# A nanobody meets the strands and helices of a Clp ATPase domain

A phenylalanine sits on a strand of our target, a bacterial Clp ATPase C-terminal domain-containing protein, offering a broad ring for a binder to lean on. The site also takes in another strand and a helix bearing charged side chains. Our binder is a nanobody, numbered sequentially along its chain.

Target: MLKEQLREIGKIQVSMLAKRLEDKNMDLALSDAALDFLAEVGYDPVYGARPLKRAIQKELETKIAKAILRGEFHNGDTIFVDVELERLSFKKAG

Starting nanobody: QVQLVESGGGLVQPGGSLRLSCVDSRSLFLFAPMNWYRQAPGKERELVAALGSGGRTNYADSVKGRFTISRDNAKNTVYLQMRDLKPEDTAVYYCNLVGPSRDEPDPWGQGTQVTVSS

Folding the sequences together gives this model.
């Protein structure tokens, strides 16, 4: 599985998340580094890209959902996702 | 730092069409909500069109039905298709990100001039 193929699969999965967040009146912005992080975490030498969807659910979707429940993001916010200290960071703007 | 470059402006007759492009030369963020603004001489900068991360669009009443905002995700480029242009559309057009989470907002680019004149 080539790195470019993993990135394209990741973009598709993230676009679906972006659409769901839009239903909650929130937007998503993902750095190129964050996409690479997700592709790296979601790649397995035996199973290829199969774990990528699960990794995006765990590292991105679930963490965003928990942050919303904690009141860190609200209607009208844009969630900026980047990499800091070898982990995903989530910051709001709006 | 995000650096956005606007292009595609020009001189056009009333009723004409132009397509503006907004390119993030650094490609720092994917899916980011992106807006087009315009500023005519002596007036305040105003929002023209907004594009959300999931594809939702919003338009100023003065351009609704004539302008279309869209994104090419493969190139991380946002377009503003302008049709049925009117003299009132004459302005410098700017694109910008919506609400970055940094200490300072992204600076405005140079913009692209659109002039609608017979």
């Amino acid at each position: 599985m080539l790195k470019e193929q993993l990135r394209e699969i990741g973009k598709i999965q993230v676009s679906m998340l972006a659409k769901r967040l839009e239903d909650k009146n929130m937007d998503l912005a993902l750095s190129d580094a964050a996409l690479d992080f997700l592709a790296e975490v979601g790649y397995d030498p035996v199973y290829g890209a199969r774990p990528l969807k699960r990794a995006i659910q765990k590292e991105l979707e679930t963490k965003i959902a928990k942050a919303i429940l904690r009141g860190e993001f609200h209607n009208g916010d844009t969630i900026f996702v980047d990499v800091e200290l070898e982990r995903l960071s989530f910051k709001k703007a709006g | 730092q995000v650096q956005l470059v606007e292009s595609g402006g020009g001189l056009v007759q009333p009723g004409g069409s132009l397509r503006l492009s907004c390119v993030d030369s650094r490609s720092l963020f994917l899916f980011a909500p992106m807006n087009w603004y315009r500023q005519a001489p002596g007036k305040e900068r105003e929002l023209v069109a907004a594009l959300g991360s999931g594809g939702r669009t919003n338009y100023a009443d003065s351009v609704k039905g004539r302008f279309t905002i869209s994104r090419d995700n493969a190139k991380n480029t946002v377009y503003l298709q302008m049709r049925d242009l009117k003299p009132e559309d004459t302005a410098v057009y700017y694109c910008n990100l919506v609400g970055p989470s940094r200490d300072e907002p992204d600076p405005w680019g140079q913009g692209t001039q659109v002039t609608v004149s017979s």

Every structure and binding effect here comes from computation, not measurement.

That phenylalanine is target F80, and binder F29 (CDR1) and P100 (CDR3) initially rest on it. CDR1 also forms backbone hydrogen bonds with target L30 and D32, while CDR2 reaches target E22 and D27. Each design is compared with the baseline, the best sequence so far.

## The loops around target D27 and F80

The first design is S53Y+G54I, and predicted affinity falls sharply. In the baseline, binder S53 hydrogen-bonds to target D27 and the backbone of target L28, while neighboring G54 skims the target helix. The new design has no reliable pose, but two bulky side chains plausibly overcrowd this CDR2 turn.

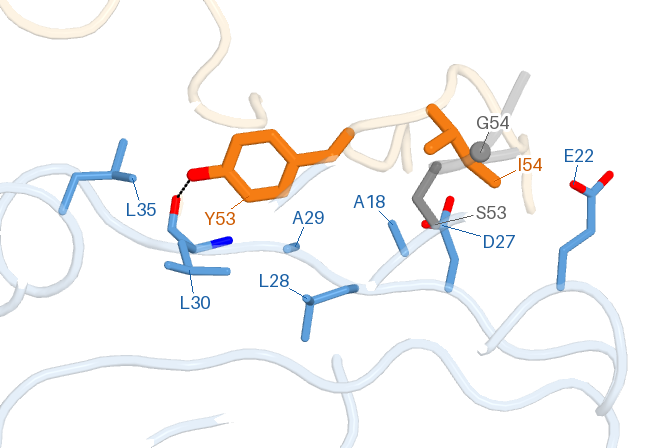
S53Y+G54I near target E22, D27 and L28, with old side chains in gray, new ones in orange and target residues in blue. Each close-up shows one of several predicted models, with close polar atoms joined by dashes; the description keeps to bonds found in a majority of the models.

With G52A+G99P, the modelled binder holds the target about as firmly as before. Binder position 52 brushes target D27, adding E22 as alanine, and position 99 grazes target F80 and A93 either way. These marginal contacts seem to tolerate a stiffer backbone, and the baseline stays.

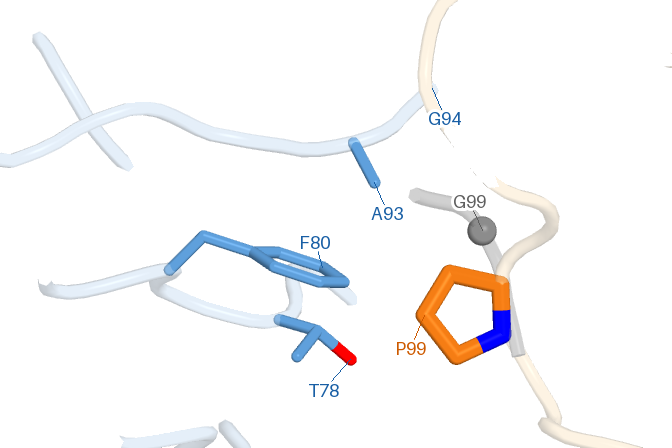
G99P near target T78, F80 and A93.

Once F29Y+N58R is in the sequence, predicted affinity is higher, and both substitutions enter the baseline. Binder Y29 lies against target A29, L30, S31 and F80, just as phenylalanine does, and CDR2 position 58 has no lasting contact before or after. The backbone of binder S53 gains a hydrogen bond to target E22, but contacts at the substituted positions don't explain the improvement.

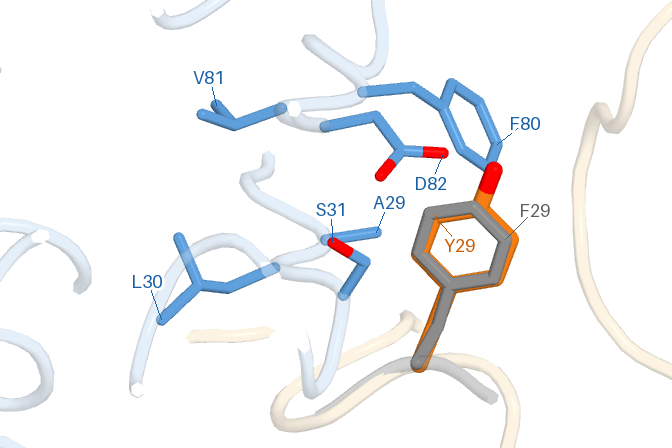
F29Y beside target A29, L30, S31 and F80.

## CDR1 between strand and helix

Carrying Y29F+F31Y+S101P, the binder is expected to attach less firmly. Binder Y31 keeps the old ring's packing on target K11, V14 and S15 and hydrogen-bonds to the K11 backbone, while P101 newly meets target F80, K91 and A93. However, F29 loses its packing on target A29 and L30, position 31 also leaves target L30, and the S53 bond to target E22 disappears. The additions apparently don't repay these losses.

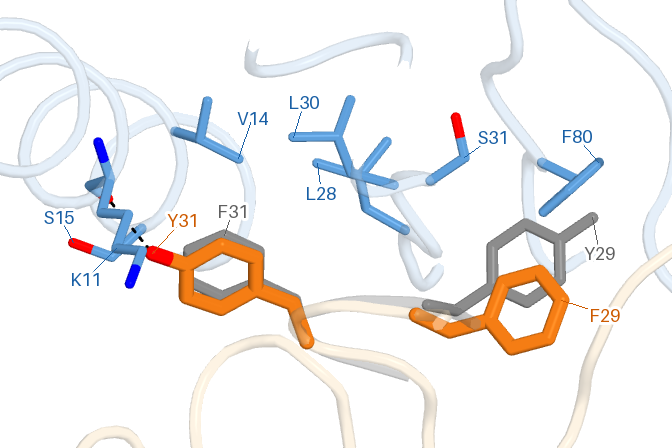
F31Y and Y29F with target K11, V14, S15 and F80.

The computed consequence of Y29F+G52S+R102E is weaker binding. Binder S52 gains a hydrogen bond to target E22, but the backbones of S53, G54 and G55 all lose theirs, so serine may be displacing a better arrangement. Binder F29 also stops packing on target A29, and CDR3 position 102 stays peripheral.

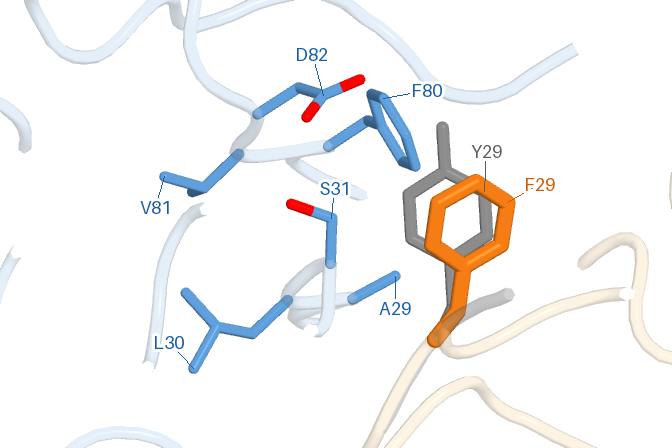
Y29F among target A29, L30, S31 and F80.

Relative to the baseline, L28A+F31P+S101G is predicted to bind far worse. Binder F31 spans target K11, V14, S15 and L30, whereas proline packs only on V14, though it adds a backbone bond with target L30. Binder L30 loses target L35, and S53 loses its bond to target E22. With positions 28 and 101 making little contact, the missing ring is the likeliest cause.

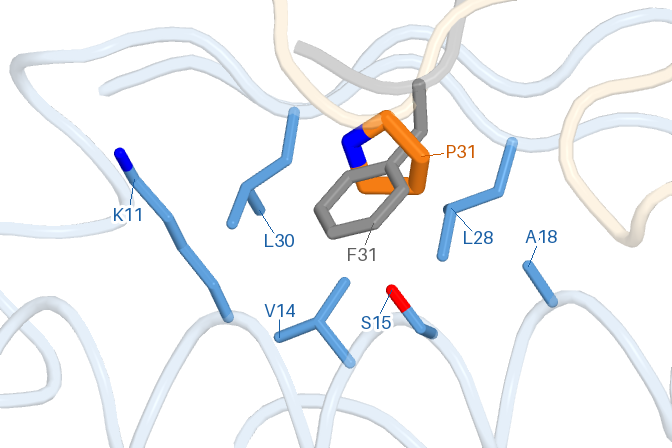
F31P facing target K11, V14, S15 and L30.

## Target E22 and the surrounding surface

Next comes R56N+G99Y, and predicted affinity drops. Binder N56 keeps the backbone bond and packing at target E22, but hydrogen-bonds to the glutamate's side chain where arginine bonds to its backbone. Binder Y99 turns a glancing touch on target F80 into packing. Losing a positive charge beside an acidic residue could hurt, although the tyrosine may share the blame.

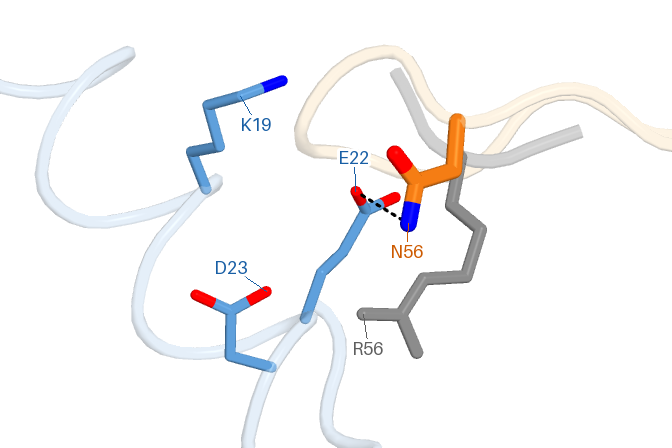
R56N near target K19, E22 and D23.

With L28Y+S53Y+G54R, the modelled grip is much weaker. No dependable pose emerges. Binder L28 is only a light contact in the baseline, but S53 and G54 both offer backbone hydrogen bonds to target E22. Enlarging this pair again coincides with a steep loss, suggesting that the turn has little spare room.

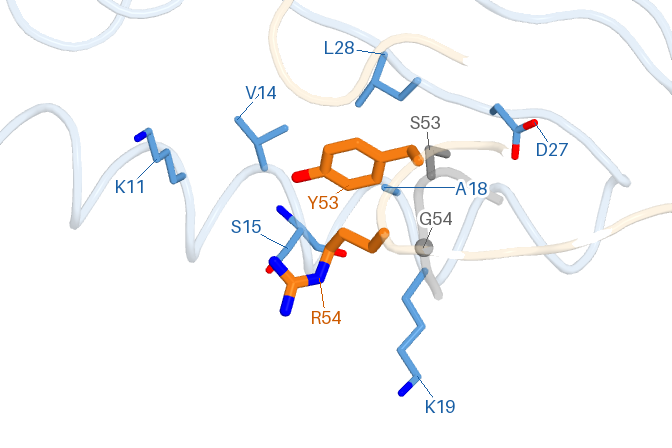
S53Y and G54R with target A18, K19, D27 and L28.

Once Y29L+F31R+G55R is in place, expected affinity is far lower. The model cannot settle on a pose. This design removes both CDR1 rings, one from target F80 and one from around target V14, and replaces a glycine whose backbone bonds to target E22. Any of these could matter, and charged arginine seems a poor match for the greasy contacts of binder F31.

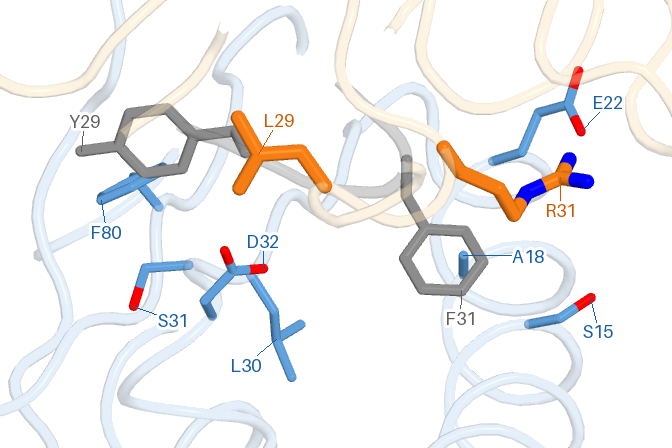
Y29L and F31R with target S15, L30, S31 and F80.

Carrying S53G+P100R, the binder is predicted to hold on less tightly. Binder G53 keeps the backbone bonds to target E22 and D27, but lacks serine's packing and side-chain bonds at target D27 and L28. Position 100 remains a faint contact, and binder Y29 gains packing and a hydrogen bond at target D82. Serine's small hydroxyl probably does useful work here.

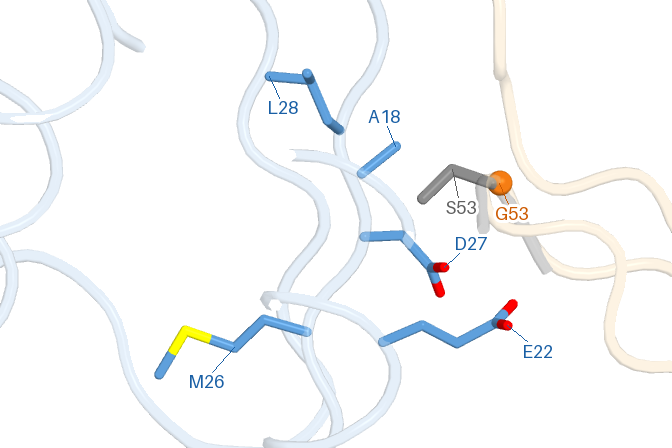
S53G beside target E22, D27 and L28.

## The CDR3 rim and the CDR1 rings

For S27N+V98G+R102K, the computed result is stronger binding, and all three substitutions join the baseline. Binder position 27 still just brushes target D32, G98 gives up valine's light touch on target F80, and K102 loses arginine's faint contact with target G94. Binder P100 now packs on target G76. CDR3 may be settling differently, but no single substitution can claim the gain.

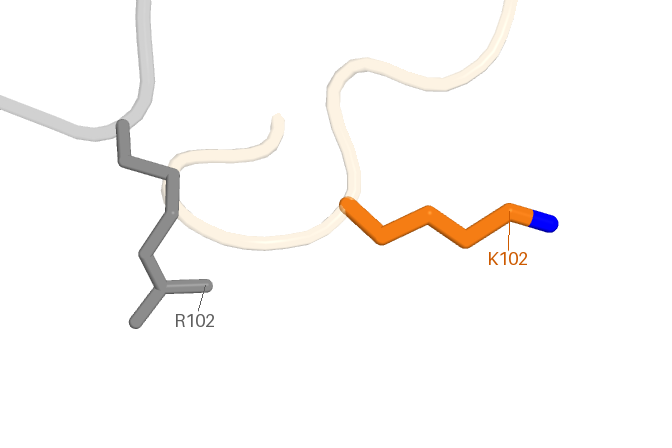
R102K, with the old binder laid onto the new pose and no target residue close enough to draw.

Against this baseline, Y29F+F31L is expected to bind far worse. The pose shifts, leaving binder F29 without a stable contact. Binder L31 abandons target V14 and S15 and takes over two jobs from binder L30: the backbone bond with target L30 and packing on target L35. Binder P33 leaves target T78 and meets A29. CDR1 appears to slip along the strand, perhaps because the ring at position 31 normally fixes its place.

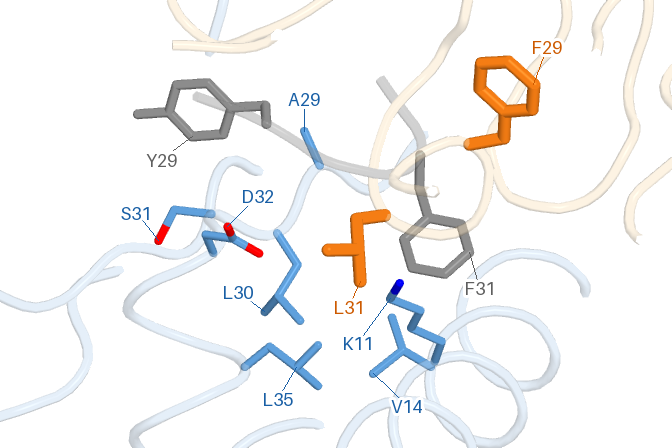
F31L and Y29F with target K11, V14, L30 and L35.

The design S53R+P100Y shows a large fall in predicted affinity. It replaces the serine tucked against target D27 and L28 and the proline resting on target G76, and yields no trustworthy pose. Arginine might seem a natural partner for aspartate, but like tyrosine it is probably too large for binder position 53.

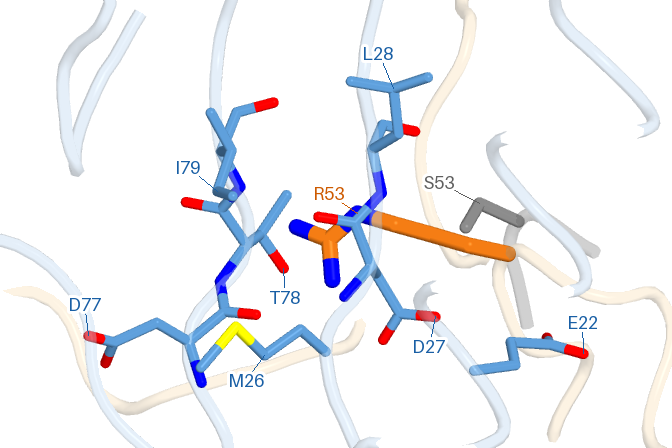
S53R laid onto the earlier design's pose, near target E22, D27 and L28.

## The strand edge from target D32 to F80

With L28T+L30W, the modelled binder holds the target more firmly, and the pair enters the baseline. Binder T28 makes a backbone hydrogen bond with target D32, which leucine only grazes in the outgoing baseline. Binder W30 keeps the backbone bond with target L30 and packing on target L35, then adds packing on target K11 and a hydrogen bond to target D32. Tryptophan seems well suited, offering a broad face for lysine's carbon chain and an NH for the aspartate.

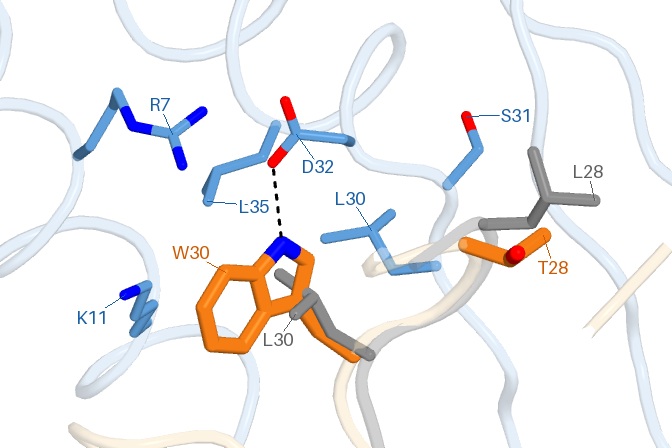
L30W and L28T with target K11, L30, D32 and L35.

Once Y29F+P100Y+D103N is introduced, predicted affinity is lower. Binder F29 keeps target A29, S31 and F80 but loses its packing on target L30. Position 100 trades target G76 for F80 and A93, and position 103 stays clear of the target. As with G99Y, an extra CDR3 ring on target F80 brings no net benefit in this combination.

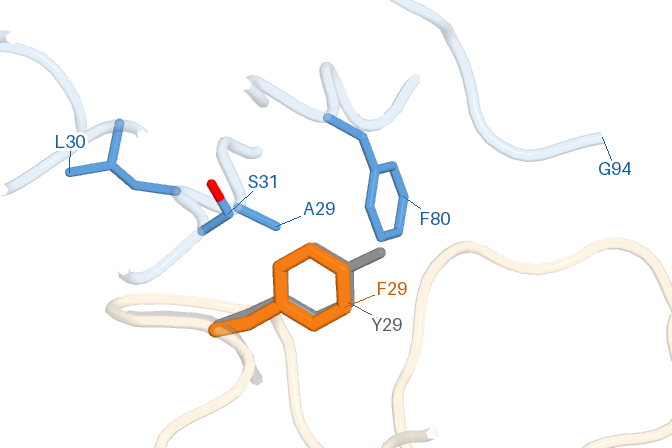
Y29F with target A29, L30, S31 and F80.

Carrying T28L+Y29F, the binder is expected to attach less firmly. Binder L28 loses threonine's backbone bond to target D32, while F29 packs on the same four target residues as tyrosine. The lost bond is a plausible cause, but every design restoring F29 fares worse, so tyrosine may matter too.

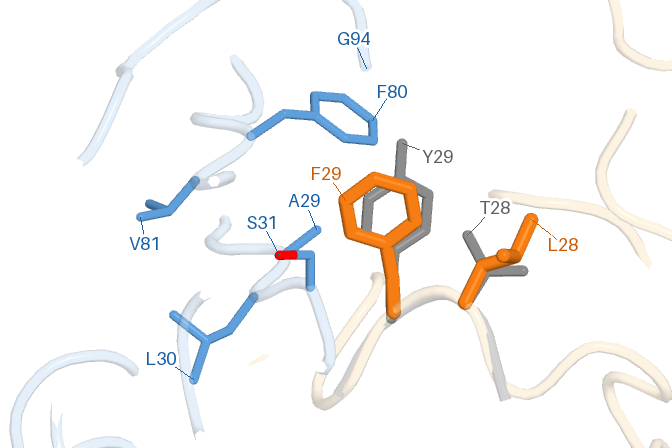
Y29F and T28L near target A29, L30, S31 and F80.

## What this target wants

The best design combines S27N+L28T+F29Y+L30W+N58R+V98G+R102K. It has a confidently modelled interface and is predicted to bind far better than the starting nanobody.

Final nanobody: QVQLVESGGGLVQPGGSLRLSCVDSRNTYWFAPMNWYRQAPGKERELVAALGSGGRTRYADSVKGRFTISRDNAKNTVYLQMRDLKPEDTAVYYCNLGGPSKDEPDPWGQGTQVTVSS

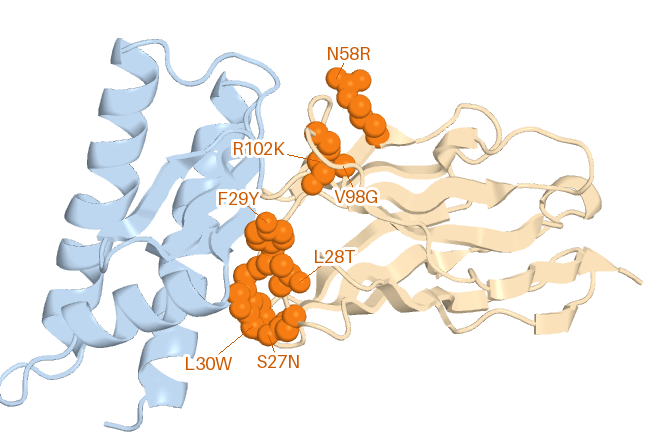
The final complex, with the target in pale blue, the binder in pale orange and side chains that differ from the start as orange spheres.

The predictions favor an aromatic CDR1 held along the target strand by backbone hydrogen bonds. Binder T28 bonds to target D32, Y29 covers target A29 through S31 and F80, W30 bridges target K11 and L35, and F31 rests on target K11, V14 and S15. Binder P33 adds packing on target D27 and T78. Because substitutions always come in groups, each individual preference is an inference.

In CDR2, the predictions favor a compact turn: serine at 53 for target D27 and L28, glycines at 54 and 55 presenting their backbones to target E22, and arginine at 56 beside that glutamate. CDR3 contributes more lightly, with P100 on target G76. They argue against adding bulk at binder positions 53 to 55, removing the serine hydroxyl, replacing F31, or accepting new contacts at the cost of the strand packing and the backbone bonds around target E22.